Mutating a minibinder against CRE-CLEC-178

The target is the CRE-CLEC-178 protein from Rhabditida, possibly a single domain of it: MWIPAENVCRSMGGHLASIKDESENLFVHKLRKKSNVWIGLNKLNDTFQVYKWSDGTEADYLNWDSSQPNEPEVDCAYMAFHQEQRGTWFDYGCREMLPQFFVCELPMP

The starting minibinder is: QLKKLAIIIKPVGDDYYAIGWGVEGKEKAPSIVVPKKKMIKHLEEMLEDREGLSKEDIKKIKKQLKKIKKENEEEQ

Predicted complex (target, then binder):
């Protein structure tokens, strides 16, 4: 579930990953390998239904899959696994039990 | 000058591992957070597709994988 995943990232001093450009998207895509992962993109509790990152920043760069977003009633997003290395995003229910993997943006050691 | 650091694998609470790289001079970087129950499969998948992994990274992954497998056998 997305909210528990964000809380885990916050407990480590970060947030679910914000992806600001294509280079950063590729890095996350390669990091997660064959796993679907939650990312910080959401419109949860947003009056205007506008996507943002969980760190509060605007989502200027978008990498939705070709038919996405397509479920106006869902408020969260994950990066999907593709053998073709596209690293595209899908909208999804924030309370869905899958994916179980997620990407945090954390302070470096 | 940028110095690429080795992969970092850390437990997070009782239920997760975090896996990421450090890059000298950067304050924040992405880390994948992996459920403990899925960690063996994830590490094996990393070894199947080694693009972007240094020899030191591969050594750390193999060491961690061996450690986790040994711990699971002792719990049976």
């Amino acid at each position: 579930m997305w909210i528990p995943a964000e809380n885990v990232c916050r407990s480590m001093g970060g947030h679910l990953a914000s992806i600001k450009d294509e280079s950063e998207n590729l890095f996350v895509h390669k990091l997660r390998k064959k796993s679907n992962v939650w990312i910080g993109l959401n419109k949860l509790n947003d009056t205007f239904q506008v996507y943002k990152w969980s760190d509060g920043t605007e989502a200027d760069y978008l990498n939705w899959d070709s038919s996405q977003p397509n479920e106006p009633e869902v408020d969260c997003a994950y990066m999907a696994f593709h053998q073709e290395q596209r690293g595209t995003w899908f909208d999804y229910g924030c309370r869905e039990m899958l994916p179980q993997f997620f990407v945090c943006e954390l302070p470096m050691p | 000058q940028l110095k690429k650091l080795a992969i970092i694998i850390k437990p997070v609470g009782d239920d997760y591992y975090a896996i990421g790289w450090g890059v000298e001079g950067k304050e924040k970087a992405p880390s994948i957070v992996v459920p403990k129950k899925k960690m063996i499969k994830h590490l094996e998948e990393m070894l199947e597709d080694r693009e972007g992994l240094s020899k030191e990274d591969i050594k750390k992954i193999k060491k961690q994988l061996k450690k986790i497998k040994k711990e699971n056998e002792e719990e049976q």

Every structure and effect described here comes from computation, not measurement.

What does p.Ile19Val/p.Ala29Gly/p.Glu51Gln, in the binder's second strand and two loops, do to the starting design?

Prediction: A weaker binder is expected, so the start remains the parent sequence. Gly29 keeps a backbone hydrogen bond to target Leu106, but neutral Gln51 loses the salt bridge to target Lys30. Lost charge or glycine's flexibility could contribute.

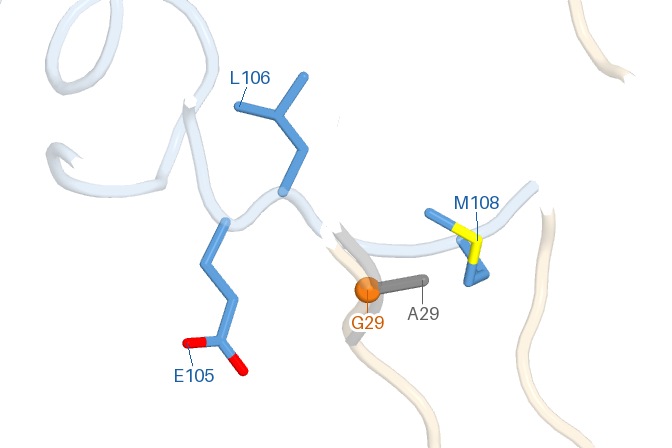
Binder p.Ala29Gly near target Glu105, Leu106 and Met108, with the old side chain gray, the new orange and target residues blue. Here and below, any dashes link polar atoms that lie close in one sampled model; a bond that most other predictions lack is treated as absent in the text.

How does p.Ile8Val/p.Glu27Lys/p.Lys28Leu, in the first strand and a loop, fare?

Prediction: Binding is expected to stay about the same, and the variant is not kept. Lys27 loses a backbone hydrogen bond to target Met108, perhaps offset by new packing of Val8 against target Met108 and Leu28 against target Pro107.

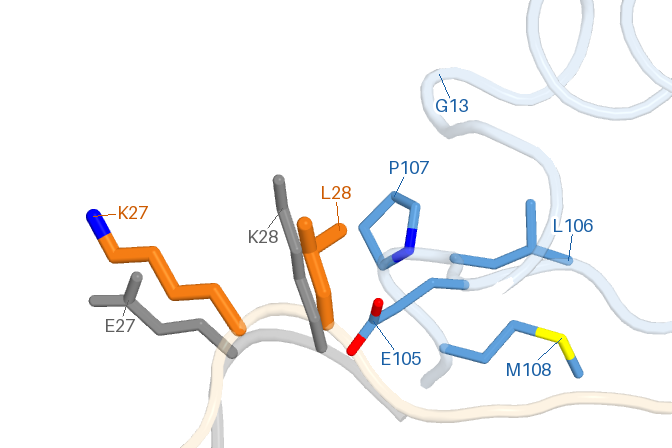
Binder p.Glu27Lys/p.Lys28Leu near target Gly13 and Glu105 to Met108.

What about p.Val12Ile in the first strand?

Prediction: Expected binding is similar, and Val12 stays. The longer side chain reaches target Val8 as well as Met12, without evident benefit.

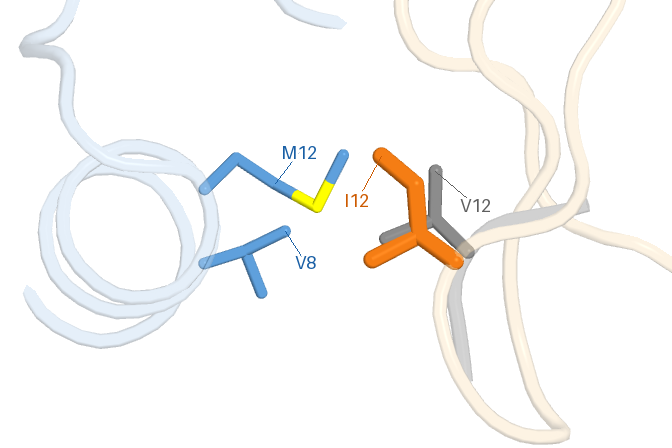
Binder p.Val12Ile beside target Val8 and Met12.

What happens when p.Glu51Phe puts a ring in a loop?

Prediction: This is expected to be a much weaker binder. The salt bridge to target Lys30 disappears and the binder sits differently, with Phe51 only grazing target Met108. That rearrangement may matter more than the single bond.

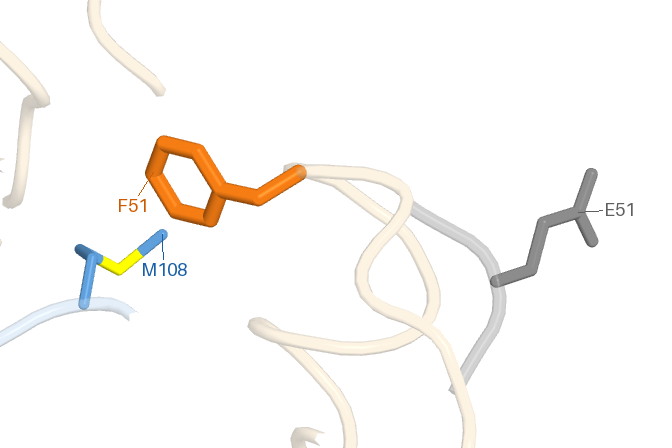
Binder p.Glu51Phe near target Met108, with the old binder laid onto the new pose.

How does the third strand respond to p.Pro30Ala?

Prediction: A comparable binder is expected, and Pro30 stays. Proline rests against target Phe27 and Val28, whereas the smaller alanine reaches only Phe27, a loss that seems tolerable here.

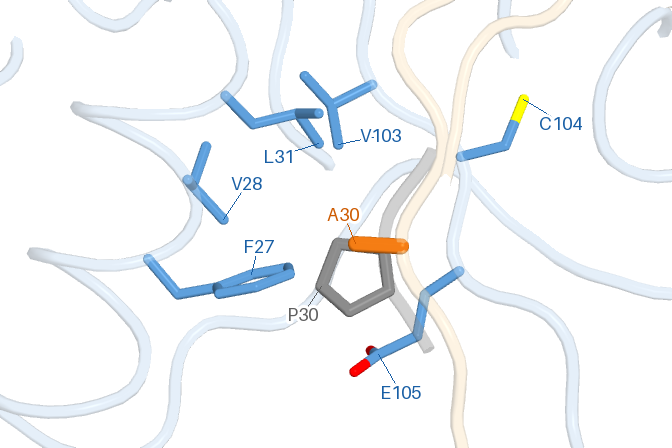
Binder p.Pro30Ala near target Phe27, Val28 and Leu31.

What follows from shortening a loop side chain with p.Glu27Asp?

Prediction: Little change in binding is expected, and the parent sequence stands. Position 27 bonds to target Met108 backbone to backbone, which either acid can do.

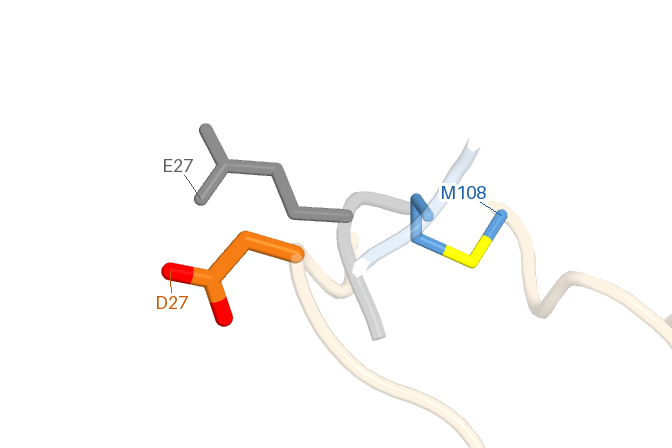
Binder p.Glu27Asp beside target Met108.

What does p.Val33Pro do in the third strand?

Prediction: A far weaker binder is expected, with no reliable placement on the target. Val33 lies against target Phe102 and Cys104 and shares a backbone hydrogen bond with Phe102. Proline lacks an amide hydrogen and restricts the backbone, so it probably disrupts this strand pairing.

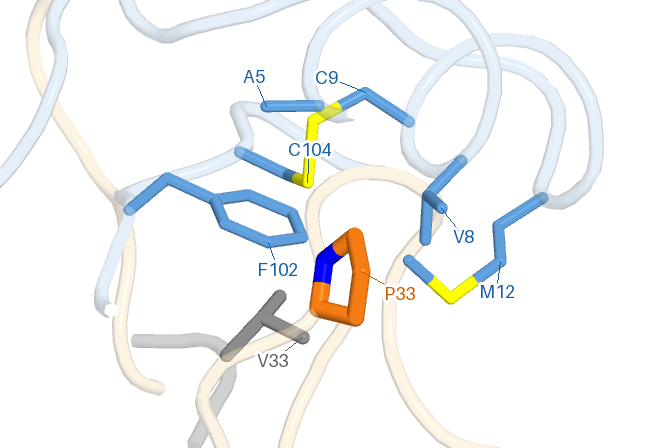
Binder p.Val33Pro laid onto the earlier design's pose, near target Met12, Phe102 and Cys104.

How does p.Lys28Arg/p.Ala29Pro/p.Ser31His, spanning the third strand and the loop before it, fare?

Prediction: The variant is expected to be a stronger binder and becomes the parent sequence. Arg28 adds a hydrogen bond to the backbone of target Gly13, Pro29 meets target Met108, and His31 leans on target Leu106. Backbone bonds to target Leu106 and Cys104 survive, and binder Lys26 gains a salt bridge to target Glu24. The new side chains appear to reinforce the existing pairing, though none can be credited alone.

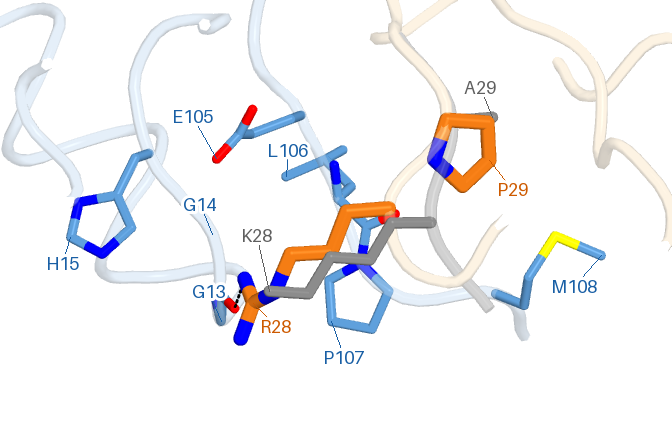
Binder p.Lys28Arg/p.Ala29Pro near target Gly13, Glu105, Leu106 and Met108.

What comes of p.Arg28Val/p.Pro29Ala/p.His42Phe, in that loop and the first helix?

Prediction: Expected binding is weaker. Phe42 adds contact with target Arg32, but the loop loses its bonds to target Gly13, Glu24 and Met108, which probably outweighs that gain.

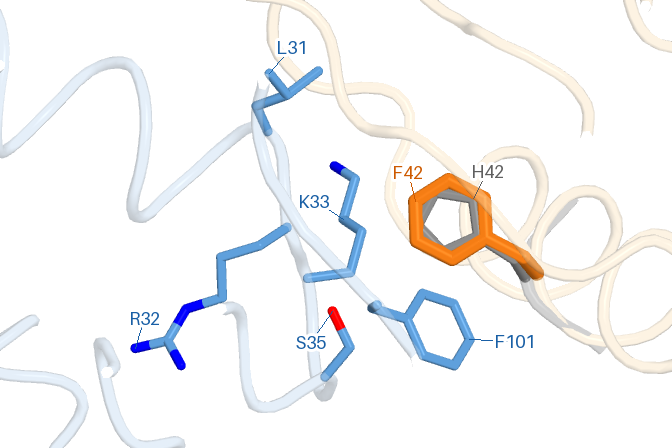
Binder p.His42Phe near target Arg32, Lys33 and Phe101.

And p.Pro35Leu in the third strand?

Prediction: It is expected to be a weaker binder. Both residues touch target Gln100 and Phe101, so their own contacts do not explain this. Binder Ile32 loses contact with target Phe101, suggesting that proline helps shape the strand.

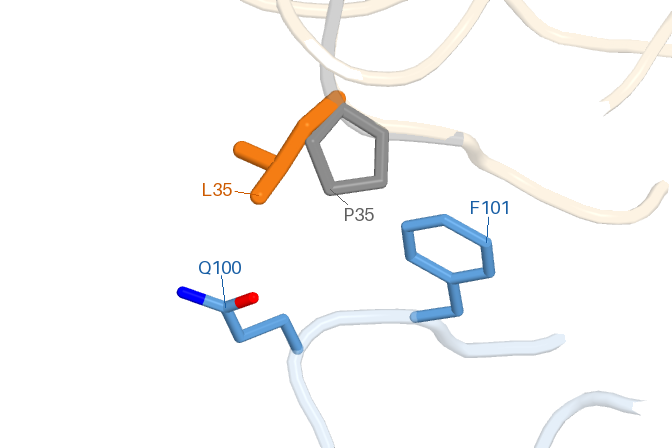
Binder p.Pro35Leu beside target Gln100 and Phe101.

What is the effect of p.Tyr16Phe/p.Glu45Leu/p.Glu48Asp, in the second strand and first helix?

Prediction: An equivalent binder is expected, and the variant is set aside. Phe16 still meets target Val8 and Phe102, so the hydroxyl seems dispensable. Leu45 settles against target Lys34, while position 48 remains without a lasting contact.

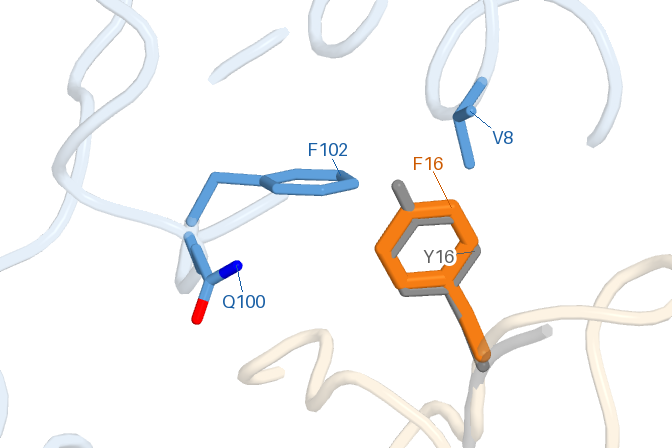
Binder p.Tyr16Phe near target Val8, Gln100 and Phe102.

How does the first strand take p.Val12Tyr?

Prediction: A weaker binder is expected. Tyrosine touches target Met12 as valine does, so the contacts give no clear cause. Since isoleucine is tolerated, the site may prefer an aliphatic group to a large polar ring.

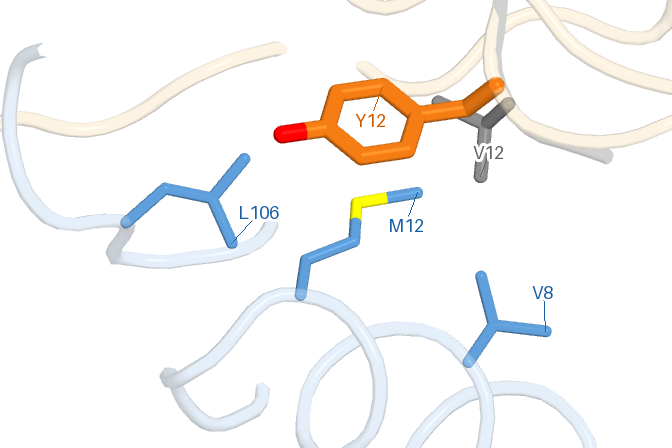
Binder p.Val12Tyr near target Val8, Met12 and Leu106.

What about p.Arg28Leu/p.Pro30Ala/p.Glu45Val, across loop, strand and helix?

Prediction: Binding is expected to weaken. Leu28 cannot make arginine's side-chain bond to target Gly13 and lies on target Phe27 instead. Ala30 gives up target Val28 and Leu31, while Val45 meets target Lys34. As in the Val28 variant, the loop's bonds to target Glu24 and Met108 vanish, hinting that Arg28 helps position it.

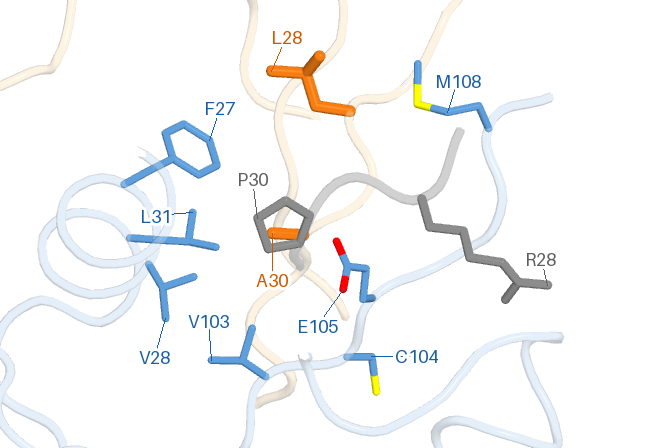
Binder p.Arg28Leu/p.Pro30Ala near target Phe27, Val28, Leu31 and Glu105.

How does p.Ile32Val/p.Val33Tyr/p.Glu51Tyr, in the third strand and a later loop, compare?

Prediction: It is expected to be a weaker binder than the parent sequence. Tyr33 reaches target Met12, but Val32 loses target Phe101, Tyr51 trades the salt bridge to target Lys30 for packing, and binder Pro29 loses its backbone bond to target Leu106. The cost cannot be assigned to one mutation.

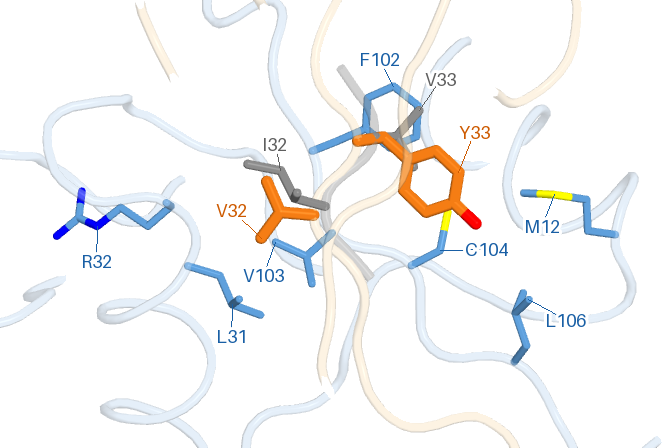
Binder p.Ile32Val/p.Val33Tyr near target Met12, Leu31, Arg32 and Phe102.

What happens when p.Gly22Met adds a side chain to the second strand?

Prediction: A stronger binder is expected, and this becomes the parent sequence. Glycine only brushes target Met108, whereas methionine lies against both Met108 and Pro109, plausibly covering nonpolar surface. Binder Leu2 also gains contact with target Phe27. Binder Glu51 loses its salt bridge to target Lys30, so that bond appears not to be essential.

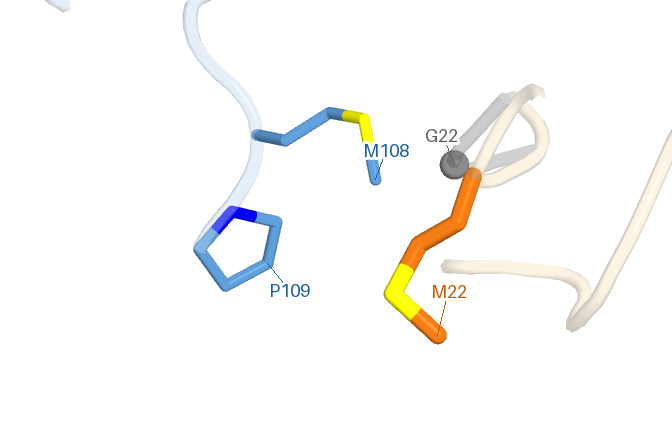
Binder p.Gly22Met beside target Met108 and Pro109.

What does p.Val12Tyr/p.His31Ser/p.Pro35Met do in the first and third strands?

Prediction: Expected binding is far weaker, and no dependable complex emerges. The replaced residues touched target Met12, Leu106, Gln100 and Phe101. Tyr12 and another replacement of Pro35 are each unfavorable alone, so several costs may combine.

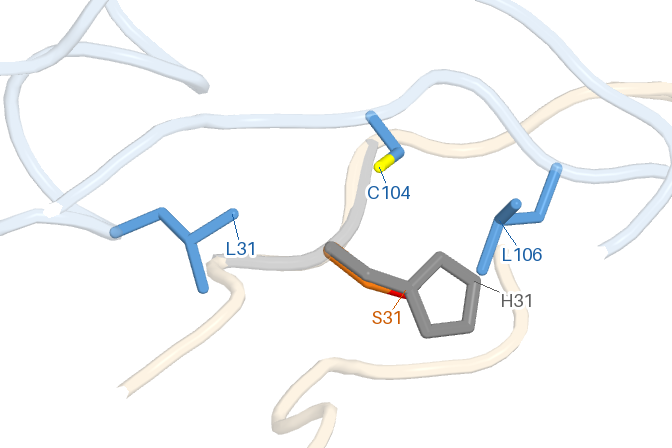
Binder p.His31Ser with target Leu31, Cys104 and Leu106.

What of p.Gln1Phe/p.His31Ser/p.Ile32Lys, at the amino terminus and in the third strand?

Prediction: This is expected to be a much weaker binder, and its position on the target is uncertain. Gln1 hardly reached the target, but Ile32 nestled among target Leu31, Arg32 and Phe101, where a positive charge is probably unwelcome. Losing the His31 contact with target Leu106 may also count.

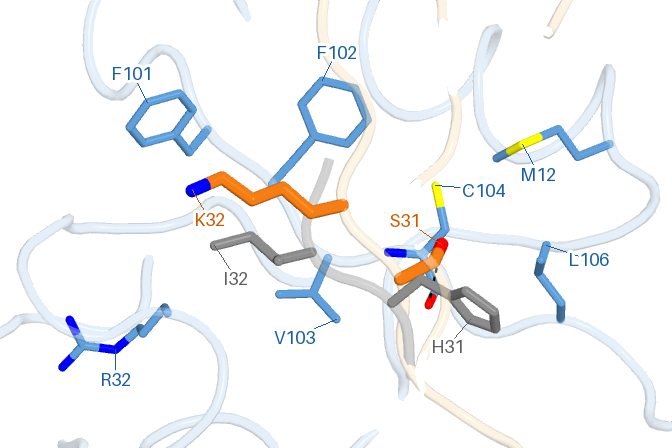
Binder p.His31Ser/p.Ile32Lys with target Arg32, Phe101, Cys104 and Leu106.

How does removing a loop charge with p.Asp14Asn play out?

Prediction: Essentially unchanged binding is expected, and Asp14 stays. Neither residue makes a lasting contact with the target.

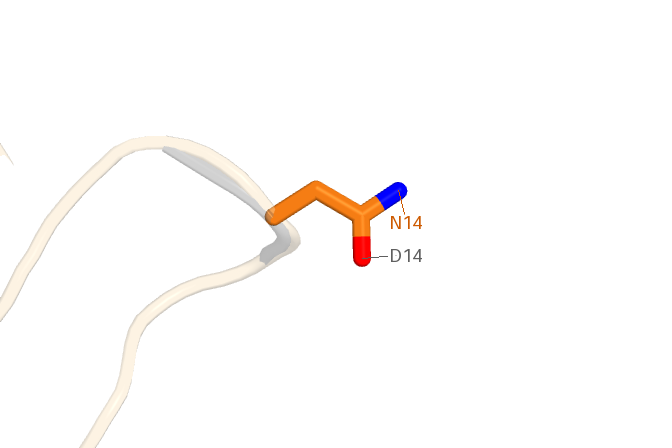
Binder p.Asp14Asn, with no target residue close enough to draw.

What results from p.Glu27Arg/p.Arg28Lys/p.Pro29Arg in the loop before the third strand?

Prediction: A far weaker binder is expected. The backbone bonds persist and Lys28 forms salt bridges to target Asp55 and Glu105, but the bond to target Gly13 goes. Binder Leu2 and Lys4 also leave target Phe27, and binder Ile8 leaves target Pro109. These mixed changes do not fully explain so large a drop; losing proline's rigidity may contribute.

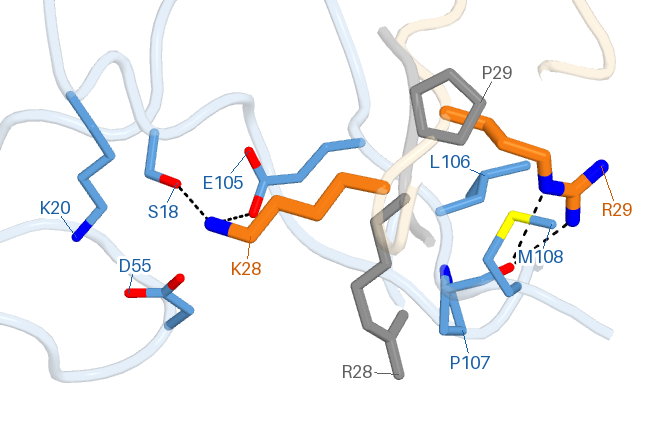
Binder p.Arg28Lys/p.Pro29Arg near target Ser18, Asp55, Glu105 and Met108.

The best design carries p.Gly22Met/p.Lys28Arg/p.Ala29Pro/p.Ser31His and is expected to be a much stronger binder than the start, with a confidently modelled interface. Its sequence is: QLKKLAIIIKPVGDDYYAIGWMVEGKERPPHIVVPKKKMIKHLEEMLEDREGLSKEDIKKIKKQLKKIKKENEEEQ

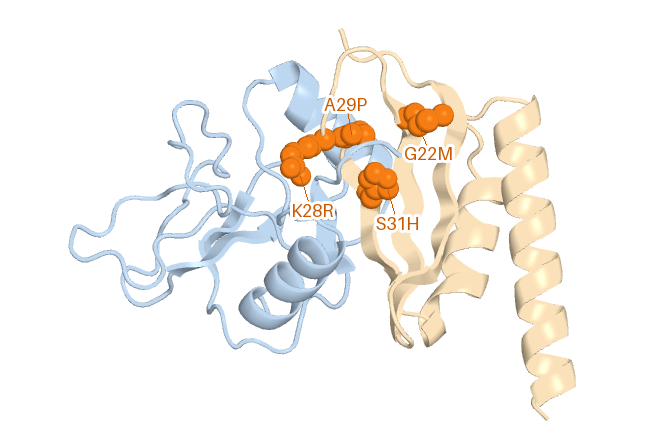
The final complex, with the target pale blue, the binder pale orange and side chains that differ from the start as orange spheres.

The predictions favor a binder whose backbone pairs with the target, through binder positions 27, 29, 31 and 33 opposite target Met108, Leu106, Cys104 and Phe102. Along this stretch they favor Arg28, Pro29 and His31 as a set, followed by nonpolar Ile32, Val33 and Pro35 around target Phe101 and Phe102. Beside it, they favor methionine at binder position 22 against target Met108 and Pro109, valine or isoleucine at 12 against target Met12, and either phenylalanine or tyrosine at 16.

The changes to avoid are proline at binder position 33, tyrosine at 12, leucine at 35 and phenylalanine at 51, where glutamate remains the safest choice. With less certainty, because they come in combination, the predictions also disfavor lysine at 32, a return to serine at 31, and replacing Arg28 once that set is in place.